# Design review: a minibinder against a peptidase

The target was a peptidase, or possibly one domain of it, and the binder was a 94-residue miniprotein.

Target sequence: MLTKNFSLSEFQSRDGSTTPDSVILNIQKLANNLQIIRDAINAPITINSGYRSPTHNKNIGGVSNSQHVLGKAADITAKGYSSSELHEIILDLIKQGKIINGGVGLYDGFVHYDVRDYSARWSFLTEKKNLN

Starting binder sequence: MNFTIIEESIEVESKTERTLPDGKILIEQVLRFYVKFEDGTEKRVRLRVKRFYEGDKLVEVIVELLSSELNSEELNKISNIVDGFNSDEIMRKL

Folding the sequences together gives this model.
């Protein structure tokens, strides 16, 4: 187990590729931060996409320098939370200094979190607030 | 649906640079790219990418979706693309 709630297998590339040792080190760092998020929400986190081998990343249309190729990123959902709710919690944990201030992307149905060494923020929600 | 060609279609529509009151440098680009689907359909996405530097060190990136021909489900599928813009070739072209 990488942490209390996360195993290495949850981050494996969907094409089944062997995870390089350098990538495992990055996944450990990512998992440590995801564990803090998991503890804060007190609910299961599902990793929809973690490490992507370079070949798999290209096959699904990813850019060559994706943080997923480095093992630094996960696209996640949390049981009982919308992506917007999970996103707000992640940003608050960053503000508190409890997790790495890396990349955070908001999507309809999941959140991207990564442990890059600078802040990055984006939102790809197309829904207007008044549609709620 | 599959999308296979993203990096080839990336074009910079505009680029500005300014020094902020706190001394940081803001480089702002409007990027346009196309997603090509297996059936040959192409759909356009436009982003504004704001990069903040302290000296020559990148310290923050903000990406805003300006317009998209993709729907929410399709936008979820291009998540792999956007995380790369924040960390990769677009920034290196500066």
């Amino acid at each position: 187990m990488l942490t209390k709630n996360f195993s290495l297998s949850e981050f494996q590339s969907r094409d089944g590729s062997t995870t390089p040792d350098s990538v495992i080190l990055n996944i450990q760092k990512l998992a440590n931060n995801l564990q803090i998020i998991r503890d804060a929400i007190n609910a299961p986190i599902t990793i929809n996409s973690g490490y992507r081998s370079p070949t798999h990343n290209k096959n699904i249309g990813g850019v060559s320098n994706s943080q997923h190729v480095l093992g630094k990123a996960a696209d996640i959902t949390a049981k009982g939370y919308s992506s917007s709710e999970l996103h707000e919690i992640i940003l608050d944990l960053i503000k508190q200094g409890k997790i790495i201030n890396g990349g955070v992307g908001l999507y309809d149905g999941f959140v991207h979190y990564d442990v890059r060494d600078y802040s990055a923020r984006w939102s790809f929600l197309t829904e207007k607030k008044n549609l709620n | 649906m599959n999308f296979t060609i993203i990096e080839e279609s990336i074009e910079v529509e505009s680029k500005t640079e300014r020094t902020l009151p706190d001394g940081k440098i803001l480089i702002e680009q409007v990027l346009r790219f196309y997603v090509k689907f297996e059936d040959g359909t192409e759909k356009r996405v436009r982003l504004r990418v704001k990069r903040f530097y302290e000296g020559d060190k990148l310290v923050e990136v903000i990406v805003e979706l300006l317009s998209s021909e993709l729907n929410s489900e399709e936008l979820n599928k291009i998540s792999n693309i956007v995380d790369g813009f924040n960390s990769d070739e677009i920034m290196r072209k500066l």

The site included a target strand running from S119 to S123, the aromatic residues Y107, F110, W122 and F124, and a neighboring region formed by R52 and I60 to Q67. The starting binder paired its fifth strand with the target strand and laid its first helix across the rest of the site.

All structures and effects on binding described here came from computation rather than experiment. Each design was built on and compared with the baseline, meaning the best design up to that point.

## 1. R92K

R92K left predicted affinity about the same and was not kept. Neither arginine nor lysine made steady contact with the target from this position in the binder's second helix, consistent with a neutral exchange of positive side chains.

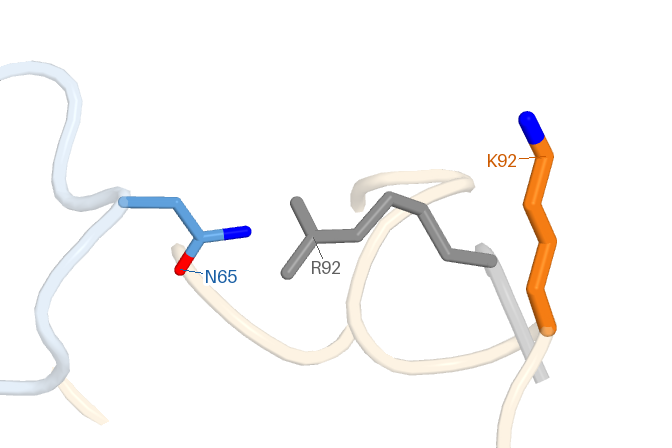
R92K near target N65, with the old side chain in gray, the new one in orange and the target in blue. Dashes in these pictures mark polar contacts in a single prediction; only those that persist from model to model count as bonds in the text.

## 2. V63I

V63I was expected to make little difference and was set aside. This fifth-strand residue kept its backbone hydrogen bond to target R121, while the longer isoleucine also reached target W122 and F124. The added hydrophobic contact brought no clear predicted benefit.

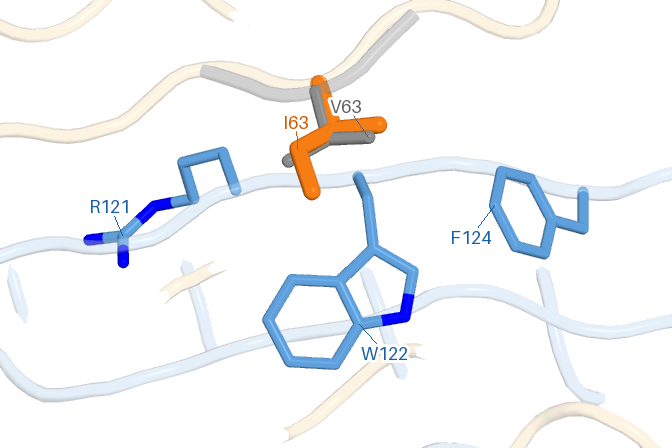
V63I beside target R121, W122 and F124.

## 3. E60L/I78W

Predicted affinity fell with E60L/I78W, and both changes were dropped. Binder position 60, in the fifth strand, still touched target S119, and position 78, in the first helix, still met target F124. Tryptophan may have been too bulky, or the lost glutamate charge may have mattered, but neither change was tested alone.

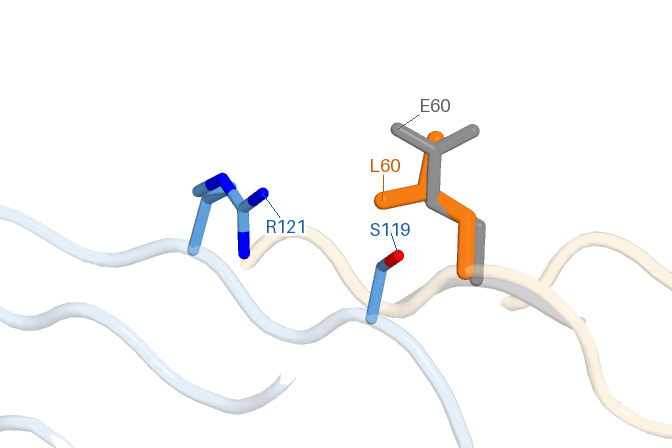
E60L with target S119 and R121.

## 4. N80D

With N80D, predicted affinity held steady, so asparagine stayed. In the first helix, aspartate turned a hydrogen bond with target R52 into a salt bridge and hydrogen-bonded to target S66, but gave up contact with target I60. These gains and losses may have offset each other.

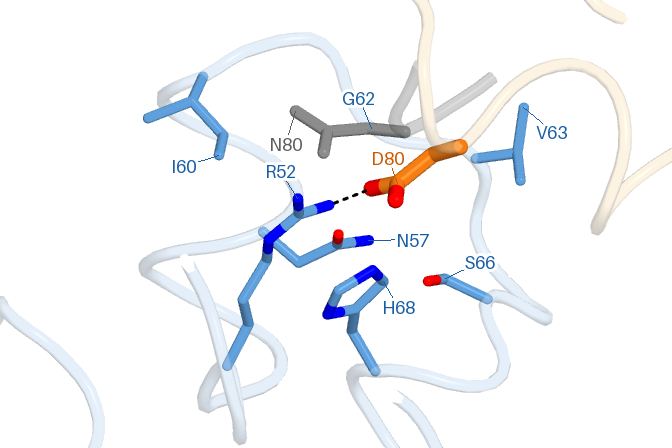
N80D among target R52, I60, S66 and H68.

## 5. V82M

V82M was expected neither to help nor to hurt, and the baseline stood. Valine in the first helix rested against target W122 and F124, whereas methionine retained only F124. New contacts elsewhere, including a hydrogen bond from the binder's G84 backbone to target N65, may have compensated.

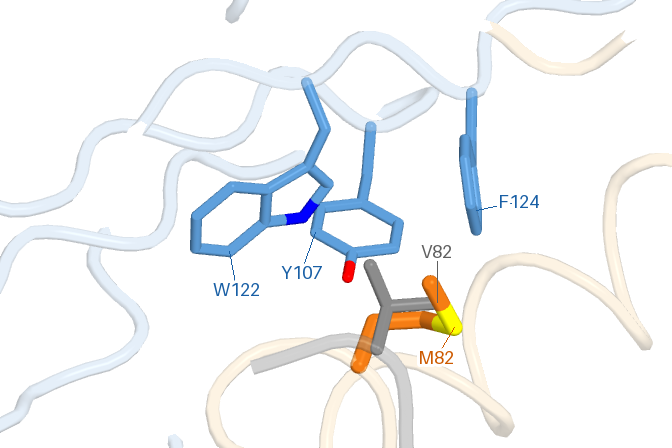
V82M with target Y107, W122 and F124.

## 6. F85Y

F85Y had no appreciable effect on predicted affinity and was not carried forward. Neither ring engaged the target steadily from this first-helix position, so the added hydroxyl had no evident partner across the interface.

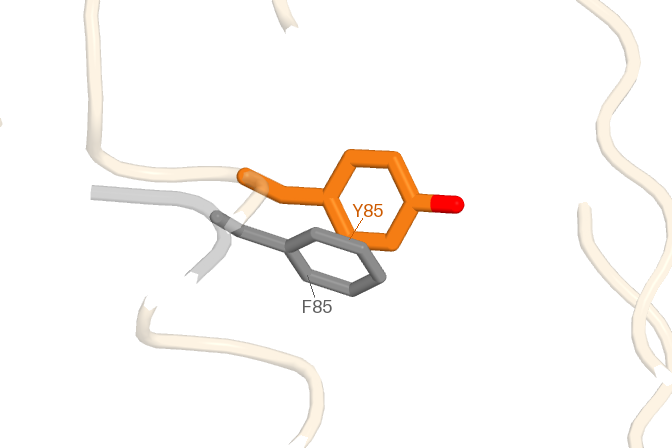
F85Y, with no target residue close enough to be drawn.

## 7. I5L

Predicted affinity rose with I5L, which became the baseline. Neither isomer made steady target contact from the first strand. However, neighboring binder T4 now touched target G61, and binder N80 gained hydrogen bonds to the backbone of target I60 and V63. Leucine may have subtly altered how the binder sat, although each of those N80 bonds had also appeared in a neutral design.

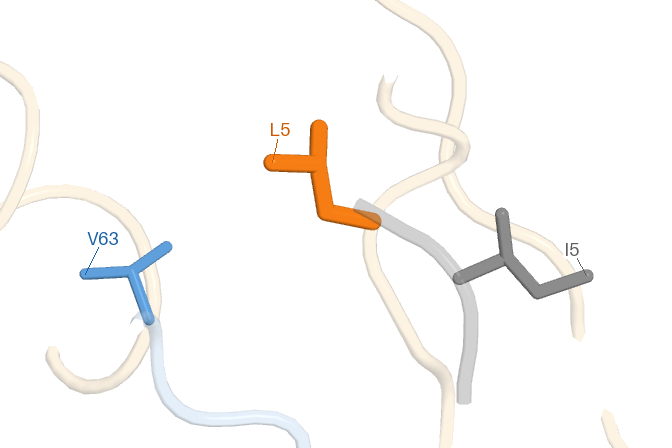
I5L near target V63.

## 8. V61W

V61W was expected to hurt binding and was discarded. Tryptophan preserved the fifth strand's backbone pairing with target S119 and R121, kept valine's contacts with target Y118 and A120, and added target W122. Meanwhile, binder N86 lost its hold on target Y118 and W122, suggesting that the large ring crowded the end of the helix.

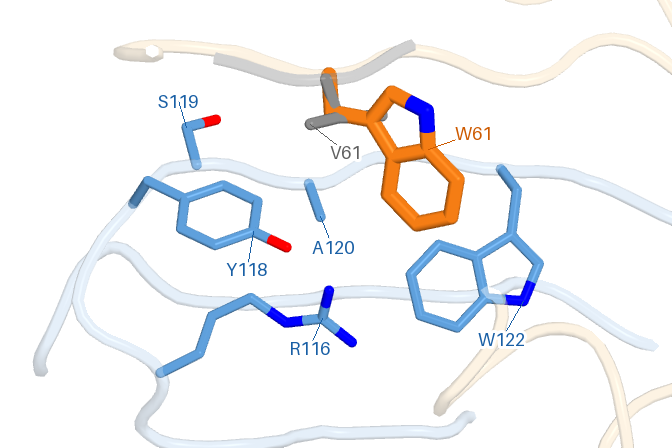
V61W among target R116, Y118, S119, A120 and W122.

## 9. I78L/S87D

The I78L/S87D design was expected to be a much stronger binder and became the baseline, with I5L retained. Leucine met target F124 as isoleucine had. In the loop after the first helix, aspartate replaced serine's hydrogen bond to target N65 with only glancing contact at target N65 and Y118.

Along the helix, binder L75, N76 and I81 gained contacts with target T126, Y107 and V63, respectively, while binder D83 lost its hydrogen bond to target S66. The helix may have settled more favorably, but neither change could be credited separately.

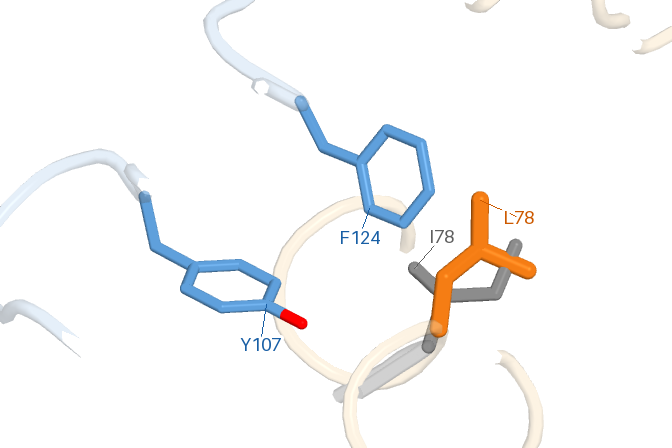
I78L beside target Y107 and F124.

## 10. S79M

Predicted affinity fell sharply with S79M, so serine remained. Serine in the first helix lay against target Y107, and methionine extended to target F110 as well, while binder D83 lost packing against target N65. The longer side chain probably lacked room where the helix approached the aromatic surface.

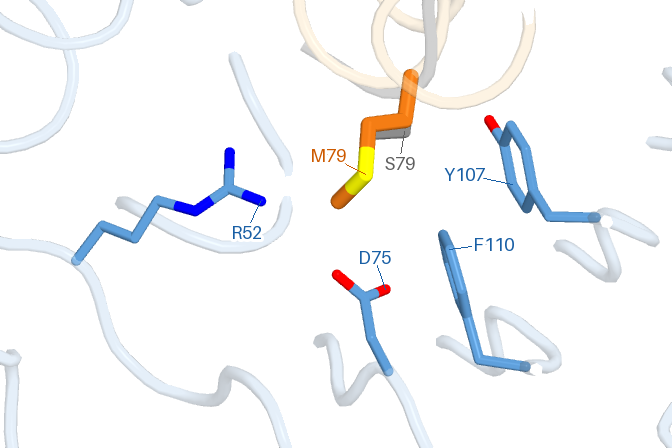
S79M with target R52, D75, Y107 and F110.

## 11. S79F/G84I

S79F/G84I was expected to give a weaker binder and was not adopted. In the first helix, phenylalanine touched target R52 as well as Y107, and isoleucine leaned on target V63, which glycine had only grazed. Binder N80 lost its hydrogen bond to target R52, and binder N76 lost contact with target F110. Crowding at binder position 79 would fit the S79M result, although the paired changes left the cause uncertain.

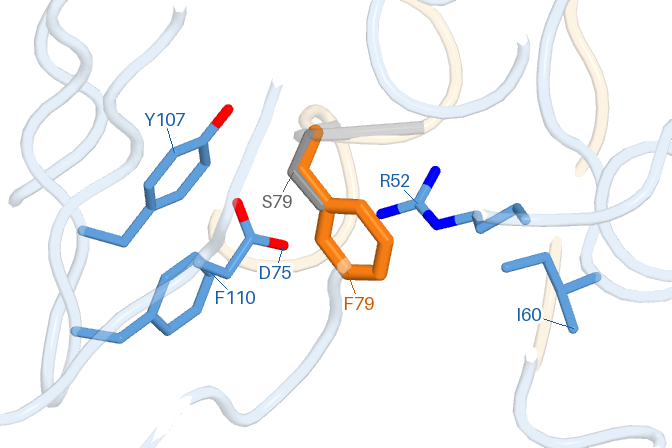
S79F among target R52, I60, Y107 and F110.

## 12. V61W

On the I5L/I78L/S87D baseline, V61W made predicted affinity fall steeply and was again rejected. Tryptophan once more reached target W122 with the strand pairing intact. This time binder N76 lost contact with target Y107, and binder D83 lost its hydrogen bond and packing with target N65. In both backgrounds, extra bulk on the strand appeared to disturb the helix.

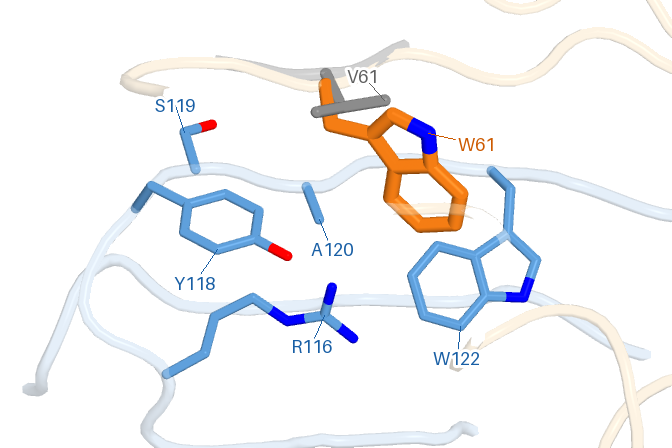
V61W beside target Y118, S119, A120 and W122.

## 13. G84F

G84F was expected to help binding and joined the baseline. Glycine had only brushed target V63 and N65, whereas phenylalanine settled against target V63, which binder I81 now scarcely reached. Covering that hydrophobic side chain could explain the gain, as could replacing a flexible glycine within a helix.

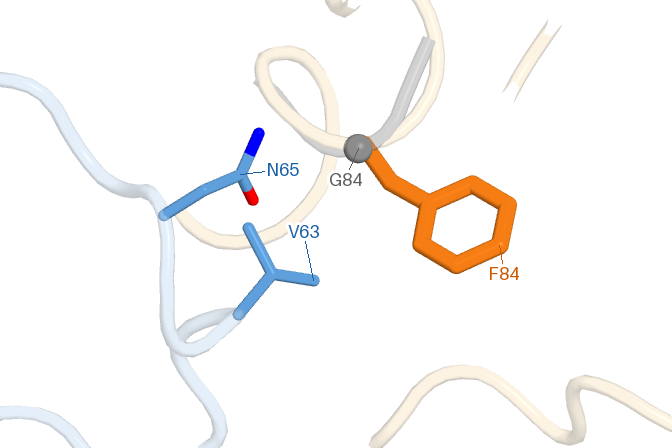
G84F with target V63 and N65.

## 14. N86L

Predicted affinity was essentially unchanged by N86L, which was left out. At the end of the first helix, leucine kept the contacts with target R116 and W122 and added target A120. The hydrogen bond to target Y118 came from the binder's backbone, which may explain why the side-chain amide was dispensable.

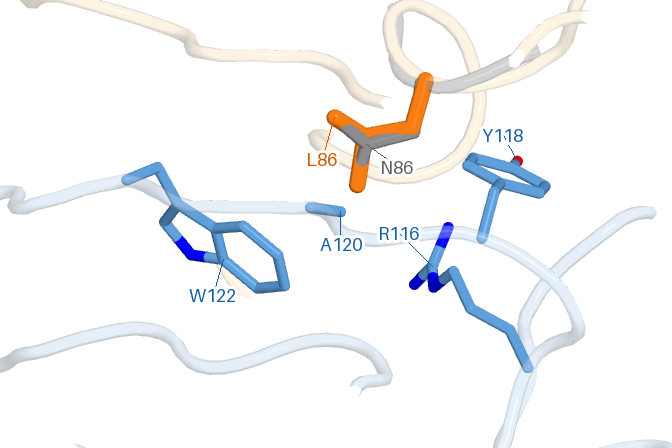
N86L among target R116, Y118, A120 and W122.

## 15. I81S

The I81S design was expected to bind about as well as the baseline and did not replace it. This first-helix isoleucine only skimmed target G61 and V63, and serine stayed in marginal contact with the latter. Little hydrophobic contact was apparently left to lose.

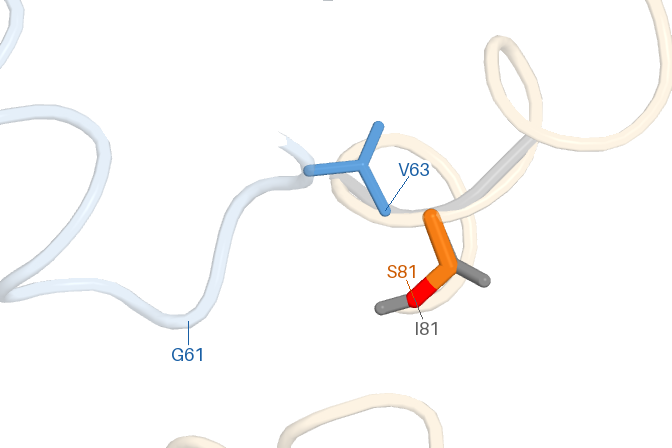
I81S near target G61 and V63.

## 16. M91L

M91L left predicted affinity level, and methionine was retained. Neither residue had lasting target contact from the second helix. Elsewhere, binder N86 gained a hydrogen bond to target R116 and binder S72 lost one to target D108, among other shifts with no clear net effect.

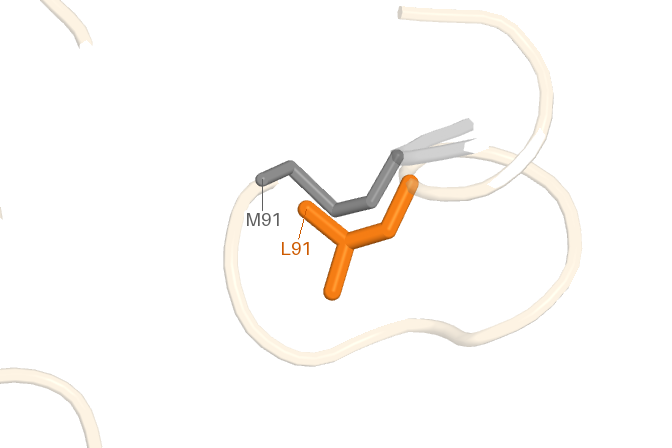
M91L, with no target residue near enough to show.

## The final design and what the target favored

The best design overall was design 13, carrying I5L/I78L/G84F/S87D. It was expected to be a much stronger binder than the start, and its interface was modelled with confidence.

Final binder sequence: MNFTLIEESIEVESKTERTLPDGKILIEQVLRFYVKFEDGTEKRVRLRVKRFYEGDKLVEVIVELLSSELNSEELNKLSNIVDFFNDDEIMRKL

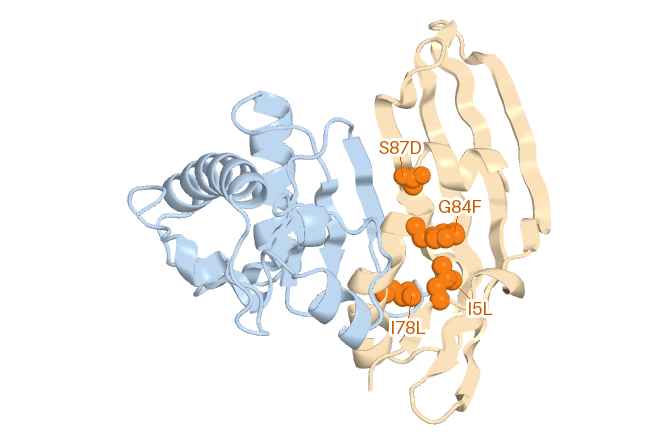
The final complex, with the target in pale blue, the binder in pale orange and the side chains that differ from the start as orange spheres.

The predictions favored a paired strand beside a closely fitted helix. Binder V59, V61 and V63 bonded backbone to backbone with target S119 and R121, while the aliphatic binder residues L47, V63, L65, L78 and V82 gathered around target F124. The helix also supplied polar anchors: binder S72 and N76 bonded to target D108, binder N80 to target R52, and binder D83 formed a salt bridge with target R116.

On the binder, the predictions preferred leucine at position 5, phenylalanine at 84 against target V63, and L78 together with D87. They tolerated the changes tried at positions 63, 80, 81, 82, 85, 86, 91 and 92 without rewarding them. They disfavored tryptophan in place of the compact V61, bulk in place of the small S79, and the E60L/I78W pair, even though each brought new contacts with the target.